Mutating a nanobody against ribonuclease VapC

The target was ribonuclease VapC from Chitinophagaceae.

Target sequence: MSGSKFLADTNILLYILDANEAVRPFLEDELYVSEISVIELLGLKGITQKQSAIRQALLDTCTIVYLNEAIRSLAISMKQQKVIKVPDAIIAASALQMGLPLLTADKGFKKIQQLPLLLIEP

Starting nanobody, numbered sequentially along the chain: QVQLVESGGGLVQTGDSLRLSCAASGRTSSILAMGWFRQAPGKERELVAAISWSGRFIYYADFAKGRFTISRDNAKNMLYLRMSSLKPEDTAVYYCAAVVLSKDGGGLLDFKYWGQGTQVTVSS

The predicted pose of the binder on its target:
Amino acid sequence: MSGSKFLADTNILLYILDANEAVRPFLEDELYVSEISVIELLGLKGITQKQSAIRQALLDTCTIVYLNEAIRSLAISMKQQKVIKVPDAIIAASALQMGLPLLTADKGFKKIQQLPLLLIEP
Amino acid sequence: QVQLVESGGGLVQTGDSLRLSCAASGRTSSILAMGWFRQAPGKERELVAAISWSGRFIYYADFAKGRFTISRDNAKNMLYLRMSSLKPEDTAVYYCAAVVLSKDGGGLLDFKYWGQGTQVTVSS
Repeated sequence: MSGSKFLADTNILLYILDANEAVRPFLEDELYVSEISVIELLGLKGITQKQSAIRQALLDTCTIVYLNEAIRSLAISMKQQKVIKVPDAIIAASALQMGLPLLTADKGFKKIQQLPLLLIEP
Repeated sequence: QVQLVESGGGLVQTGDSLRLSCAASGRTSSILAMGWFRQAPGKERELVAAISWSGRFIYYADFAKGRFTISRDNAKNMLYLRMSSLKPEDTAVYYCAAVVLSKDGGGLLDFKYWGQGTQVTVSS
């Protein structure tokens, strides 16, 4: 799997932090993450400085996908057509825009047409 | 496995500078981040500074900002802490530590690899 590229949702990053066995096969792959996931991971209420340093070091190994006009347009279209929350819409739109499969444990993303999914069971 | 060895501690006077070094060996390609911690007598060990393996992320505790500089030399597998304007309150044992990302599993990502510590004593 070396050299594979995936966009990971926030829960995948949390599983990595918890050393969950389900994510172990992907630890040497190139992971992309939405800036939404950066906010969710670092924006933890009561986060300690040690937790923040570890989480930032993990994010440093990832490629961050920033919101742009193309991603915004895709996310808007998804919300018009599906019951989907804004963070999930941006994450799914980011994966589509980058041409990457979405690595997730959330079966709810199956509703997004044209979105390749790599589903794991933690 | 990663081994860490600190050096550079000693007795200095208030206002002096001191540079701590940490040599990393073993499976250093697995290191995600390194940091310096310190522990004064009767106190809990506290994070002083941390740096990601790439060097793109650097953290400093509030007491260290403006006085301490963390850096890495990737070619030599060395971590440094340059301390300036030292105060008696900086007196502590300083530890080098590493976070390792491992395919073997194991518990929560944390600073799990530690050096033996090097004593820094700052006299009035």

Everything said here about structure and binding comes from computed predictions, not from measurement.

The first mutant, S52->V + G105->Q, had higher predicted affinity than the starting nanobody and became the current lead. In CDR2, valine gave up the serine's hydrogen bond to target D60 and lay against target Q56 and A57. In CDR3, glutamine only grazed target A19, as glycine had grazed R24. Binder L47 and Y59 made new contacts along the same target helix, perhaps offsetting the lost bond, but neither mutation could be credited alone.

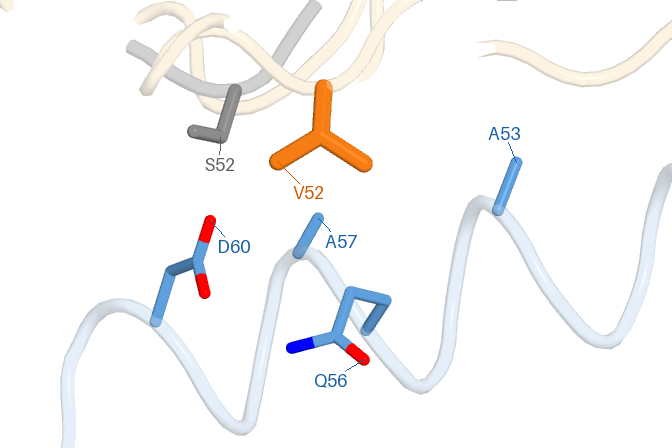
S52->V near target A53, Q56, A57 and D60, with the old side chain gray, the new one orange and target residues blue. Here and below, any dashes link polar atoms that lie close in one sampled model; the text goes by what most predictions agree on, which may be fewer bonds.

With V52->S + K103->W, predicted affinity rose again, and both mutations were carried forward. The binder shifted on the target. Its restored serine hydrogen-bonded to target D60, as did the backbones of binder W53 and S54. In CDR3, lysine had leaned on target E28, whereas tryptophan spread across target A19, N20, E21, R24 and L27 and hydrogen-bonded to E21. A broad ring with one hydrogen-bond donor plausibly suited this partly polar patch, though the serine may have shared in the gain.

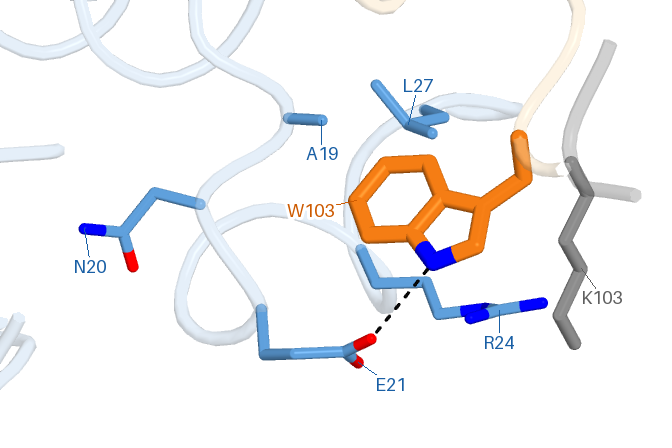
K103->W near target A19, N20, E21, R24 and L27, with the old binder laid onto the new pose.

R56->K + F111->L gave far lower predicted affinity and was discarded. No reliable binding arrangement emerged. Binder R56 in CDR2 had formed a salt bridge with target D60 and hydrogen bonds to the backbone of target L59, D60 and C62. F111 in CDR3 had rested on target K50, A53 and I54. Lysine keeps the charge but lacks arginine's wide array of donors, and leucine covers less surface than phenylalanine, so either change could have been responsible.

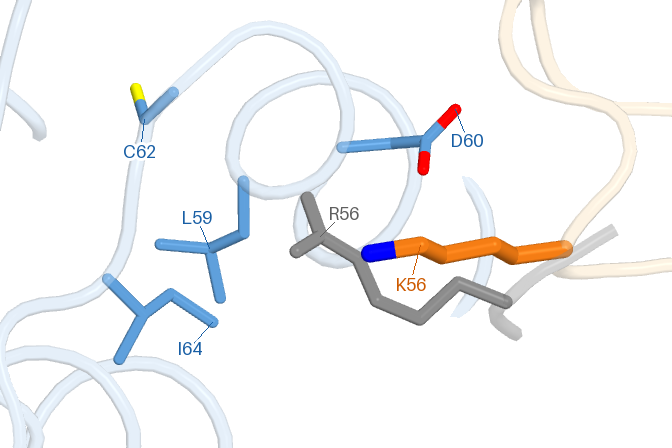
R56->K near target L59, D60, C62 and I64.

For W103->E, predicted affinity fell steeply. The ring's contacts gave way to a lone backbone hydrogen bond with target R24, the binder shifted, and its W53 and S54 lost their backbone bonds to target D60. This single mutation showed the value of the tryptophan and suggested that it also helped to position CDR2.

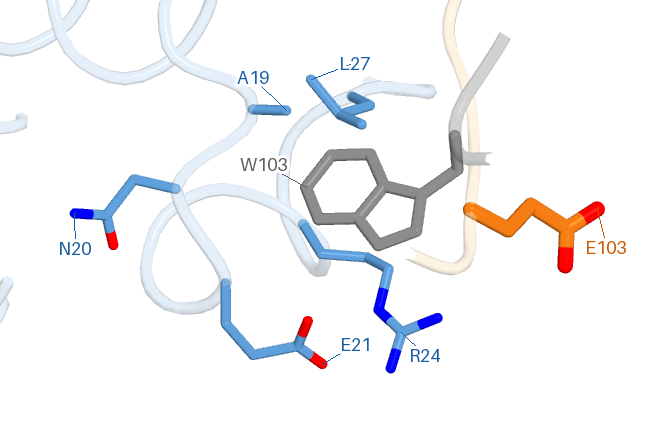
W103->E near target A19, N20, E21, R24 and L27.

The mutant L32->V + F57->L was far lower in predicted affinity than the current lead. Binder L32 in CDR1 had touched target T61, and F57 in CDR2 had covered target Q56, L59 and D60. Both replacements were hydrophobic but smaller and may have fitted less closely. The complex could not be modelled with confidence, and the two effects could not be separated.

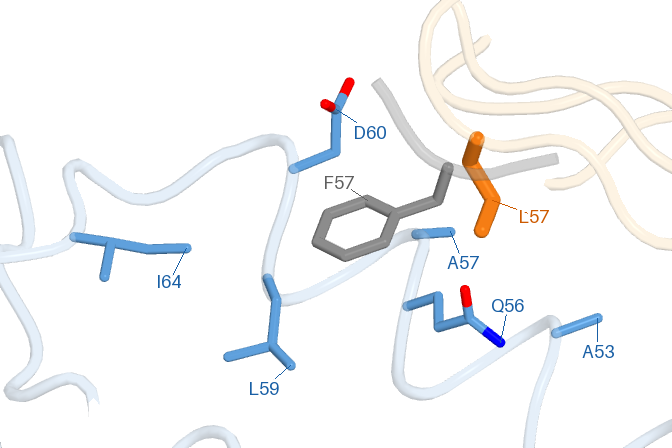
F57->L near target A53, Q56, A57, L59, D60 and I64.

S52->I + F57->G lowered predicted affinity. Isoleucine lay against target A53, Q56 and A57 but had no hydroxyl for D60, and glycine made no lasting contact. Binder W53 and S54 again lost their backbone bonds to target D60, which probably outweighed the new packing nearby. The complex nonetheless held together without the ring at binder position 57.

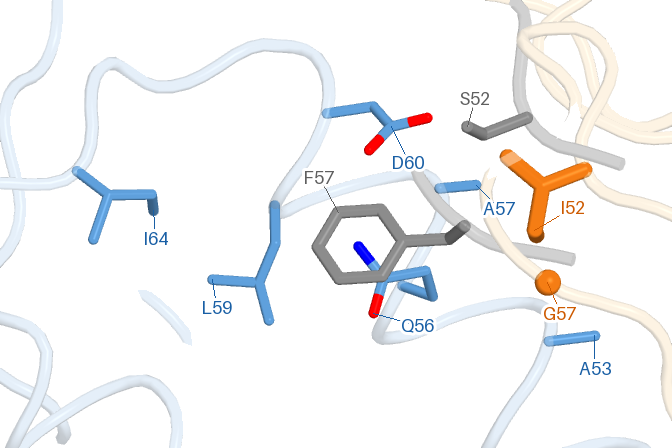
S52->I + F57->G near target A53, Q56, A57, L59, D60 and I64.

Predicted affinity was also lower for G107->L + L108->Y, both in CDR3. Binder L108 had nestled against target I16, A19 and L27, with a backbone-to-backbone hydrogen bond to L17. Tyrosine merely brushed target L17 and A19, and the leucine at 107 made almost as little contact as the glycine it replaced. The added bulk may have kept the loop from settling onto the target.

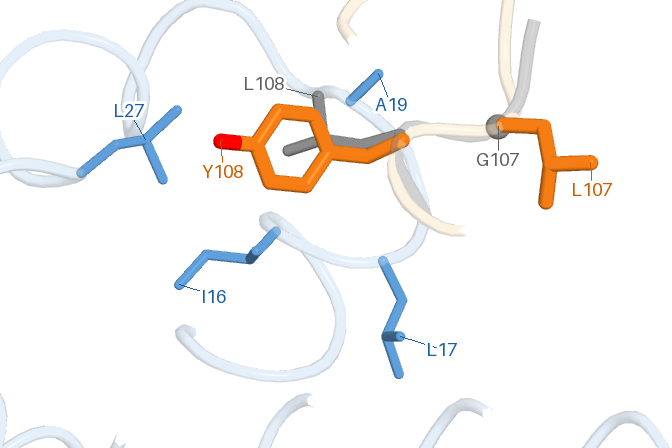
G107->L + L108->Y near target I16, L17, A19 and L27.

F57->R brought a large drop in predicted affinity. No dependable model of the complex was obtained. The binder's phenylalanine had lain over target Q56, L59 and D60, and a flexible, charged chain was apparently a poor substitute even with an aspartate close by. Since the earlier glycine mutant had fared less badly, albeit with a second mutation, loss of the ring may not have been the whole cause.

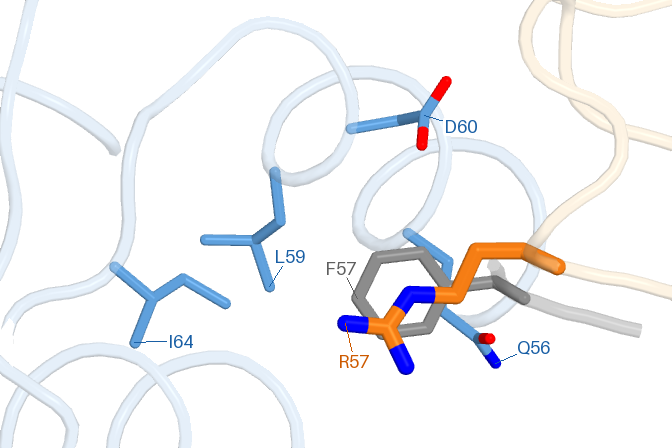
F57->R near target Q56, L59, D60 and I64.

With G107->A + D110->P, predicted affinity was much lower. The binder found no well-defined position. Its G107 had scarcely reached target L17, while D110, also in CDR3, had formed a salt bridge with target K50. Besides removing that charge, the pair restricted the backbone at two points, which could have distorted the loop.

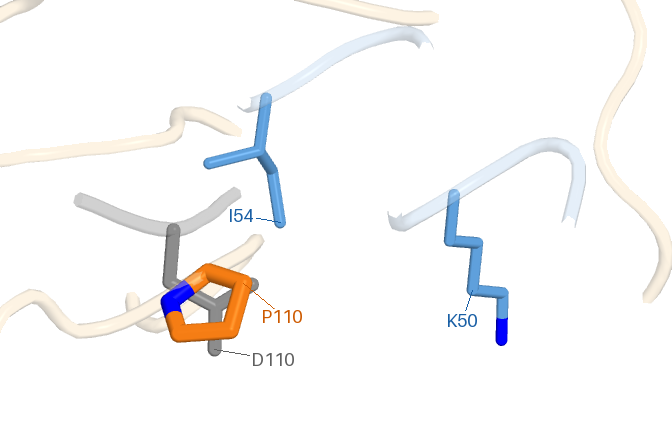
D110->P near target K50 and I54.

G107->Y + D110->Y left predicted affinity below that of the current lead. The salt bridge to target K50 disappeared, and the two rings only skimmed target A19 and I54, although binder V99 gained contact with I54. Aromatic bulk seemed to offer little where it found no surface to lie on.

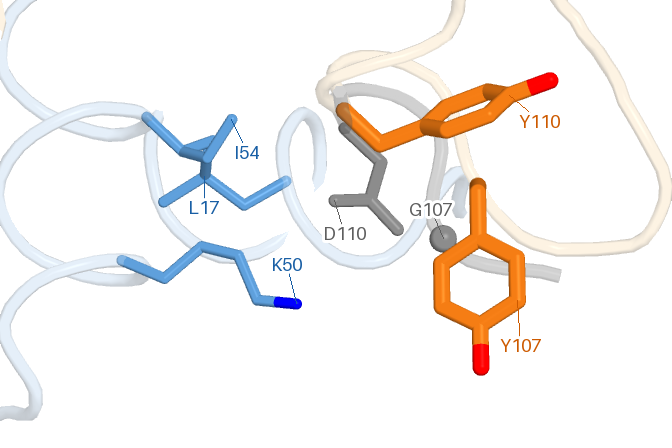
G107->Y + D110->Y near target L17, K50 and I54.

Predicted affinity declined for W103->R + L108->I. Arginine lay along target R24 and E28 and hydrogen-bonded to the backbone of P25, but abandoned the rest of the tryptophan's patch. Isoleucine, which branches closer to the backbone than leucine, kept only faint contacts and lost the backbone bond to target L17. Poorer packing at either position could have explained the result.

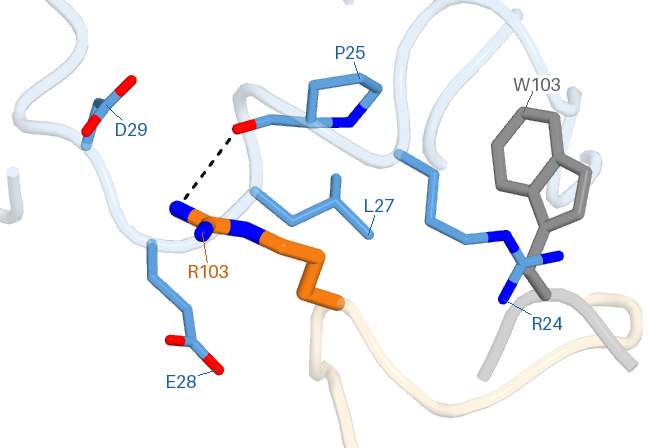
W103->R near target R24, P25, L27, E28 and D29, with the old binder laid onto the new pose.

The mutant Y59->L had higher predicted affinity and became the current lead. At this CDR2 position, tyrosine had touched only target Q49, whereas leucine reached both Q49 and S52 of the target. Binder R56 also packed more closely on target D60. The compact side chain may have let CDR2 sit more snugly against the helix.

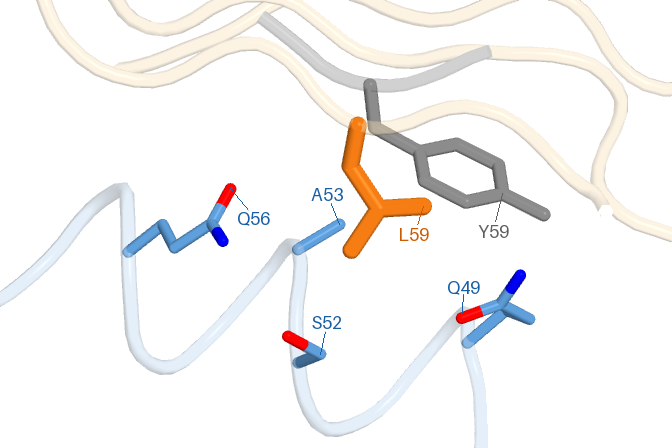
Y59->L near target Q49, S52, A53 and Q56.

W103->D sharply lowered predicted affinity. Aspartate hardly reached target R24, the ring's other contacts vanished, and binder W53 lost its backbone bond to target D60. As with glutamate, an acidic side chain could not cover the patch, and it may have been repelled by target E21 or E28.

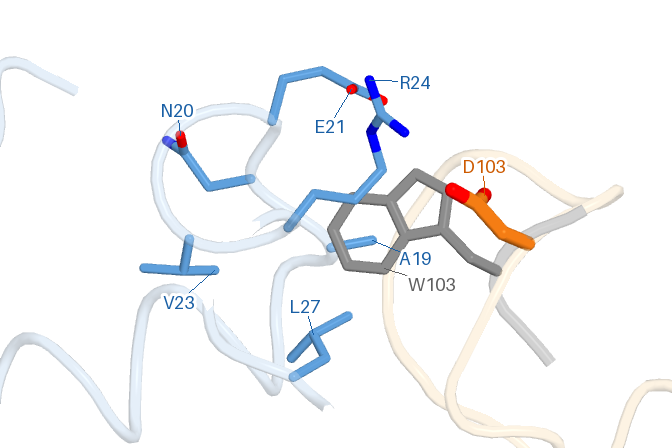
W103->D near target A19, N20, E21, V23, R24 and L27.

For A33->V + V99->T, predicted affinity was far lower. The predictions settled on no convincing complex. Binder A33 in CDR1 and V99 in CDR3 had both pressed on the methyl group of target A57. Valine may have crowded this spot, or threonine may have brought a hydroxyl into nonpolar surroundings.

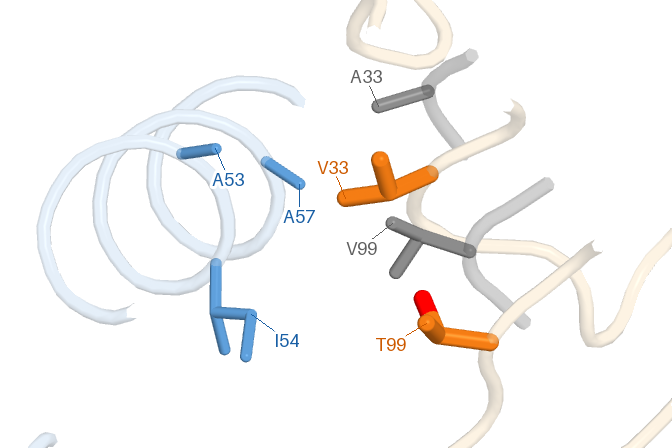
A33->V + V99->T near target A53, I54 and A57.

D110->H left predicted affinity essentially unchanged and was not adopted. Histidine lost the salt bridge to target K50 and only grazed I54, while binder V99 and L109 gained contacts with target I54 and A57, respectively. The bridge was apparently worth little or was offset by this packing, so its loss alone probably did not explain the earlier proline and tyrosine mutants.

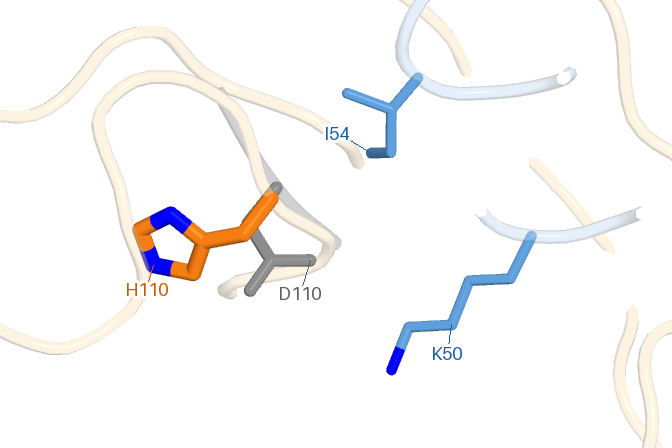
D110->H near target K50 and I54.

The best design overall was the Y59->L mutant, which also carried K103->W and G105->Q and had regained its original S52. Its interface was modelled with confidence, and its predicted affinity was far higher than that of the starting nanobody.

Final sequence: QVQLVESGGGLVQTGDSLRLSCAASGRTSSILAMGWFRQAPGKERELVAAISWSGRFILYADFAKGRFTISRDNAKNMLYLRMSSLKPEDTAVYYCAAVVLSWDQGGLLDFKYWGQGTQVTVSS

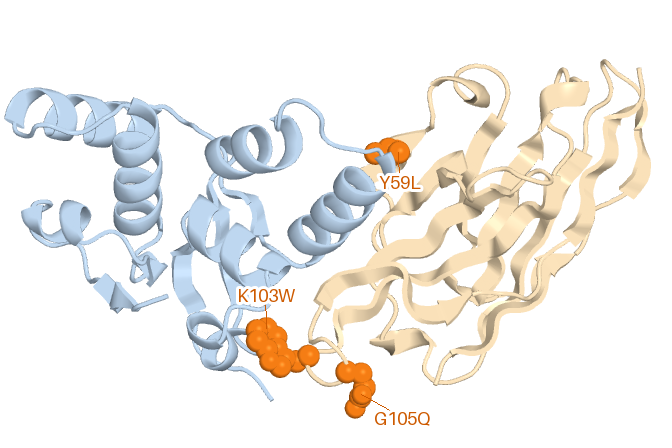
The whole final complex, with the target pale blue, the binder pale orange and side chains that differ from the start as orange spheres.

The predictions favored a binder that held two regions of this target. On the patch spanning target A19 to L27, they favored tryptophan at binder position 103. Around target D60, they favored hydrogen-bond donors from binder S52, W53, S54 and R56, flanked by phenylalanine at 57, with leucine rather than tyrosine at 59 facing target Q49 and S52. Nonpolar binder residues L32, A33, V99, L109 and F111 lined the target helix from K50 to T61, and L108 met target A19. Among these supporting residues and R56, those that were mutated were changed only in pairs, so their individual weights remained uncertain.

The clearest things to avoid were an acidic residue at binder position 103 and arginine at 57. Every mutant that replaced G107 or L108 also had lower predicted affinity, though always with a second mutation present. Position 110 tolerated histidine without its salt bridge. Overall, the predictions favored close-fitting side chains and an intact hydrogen-bond network around target D60 over added charge or bulk.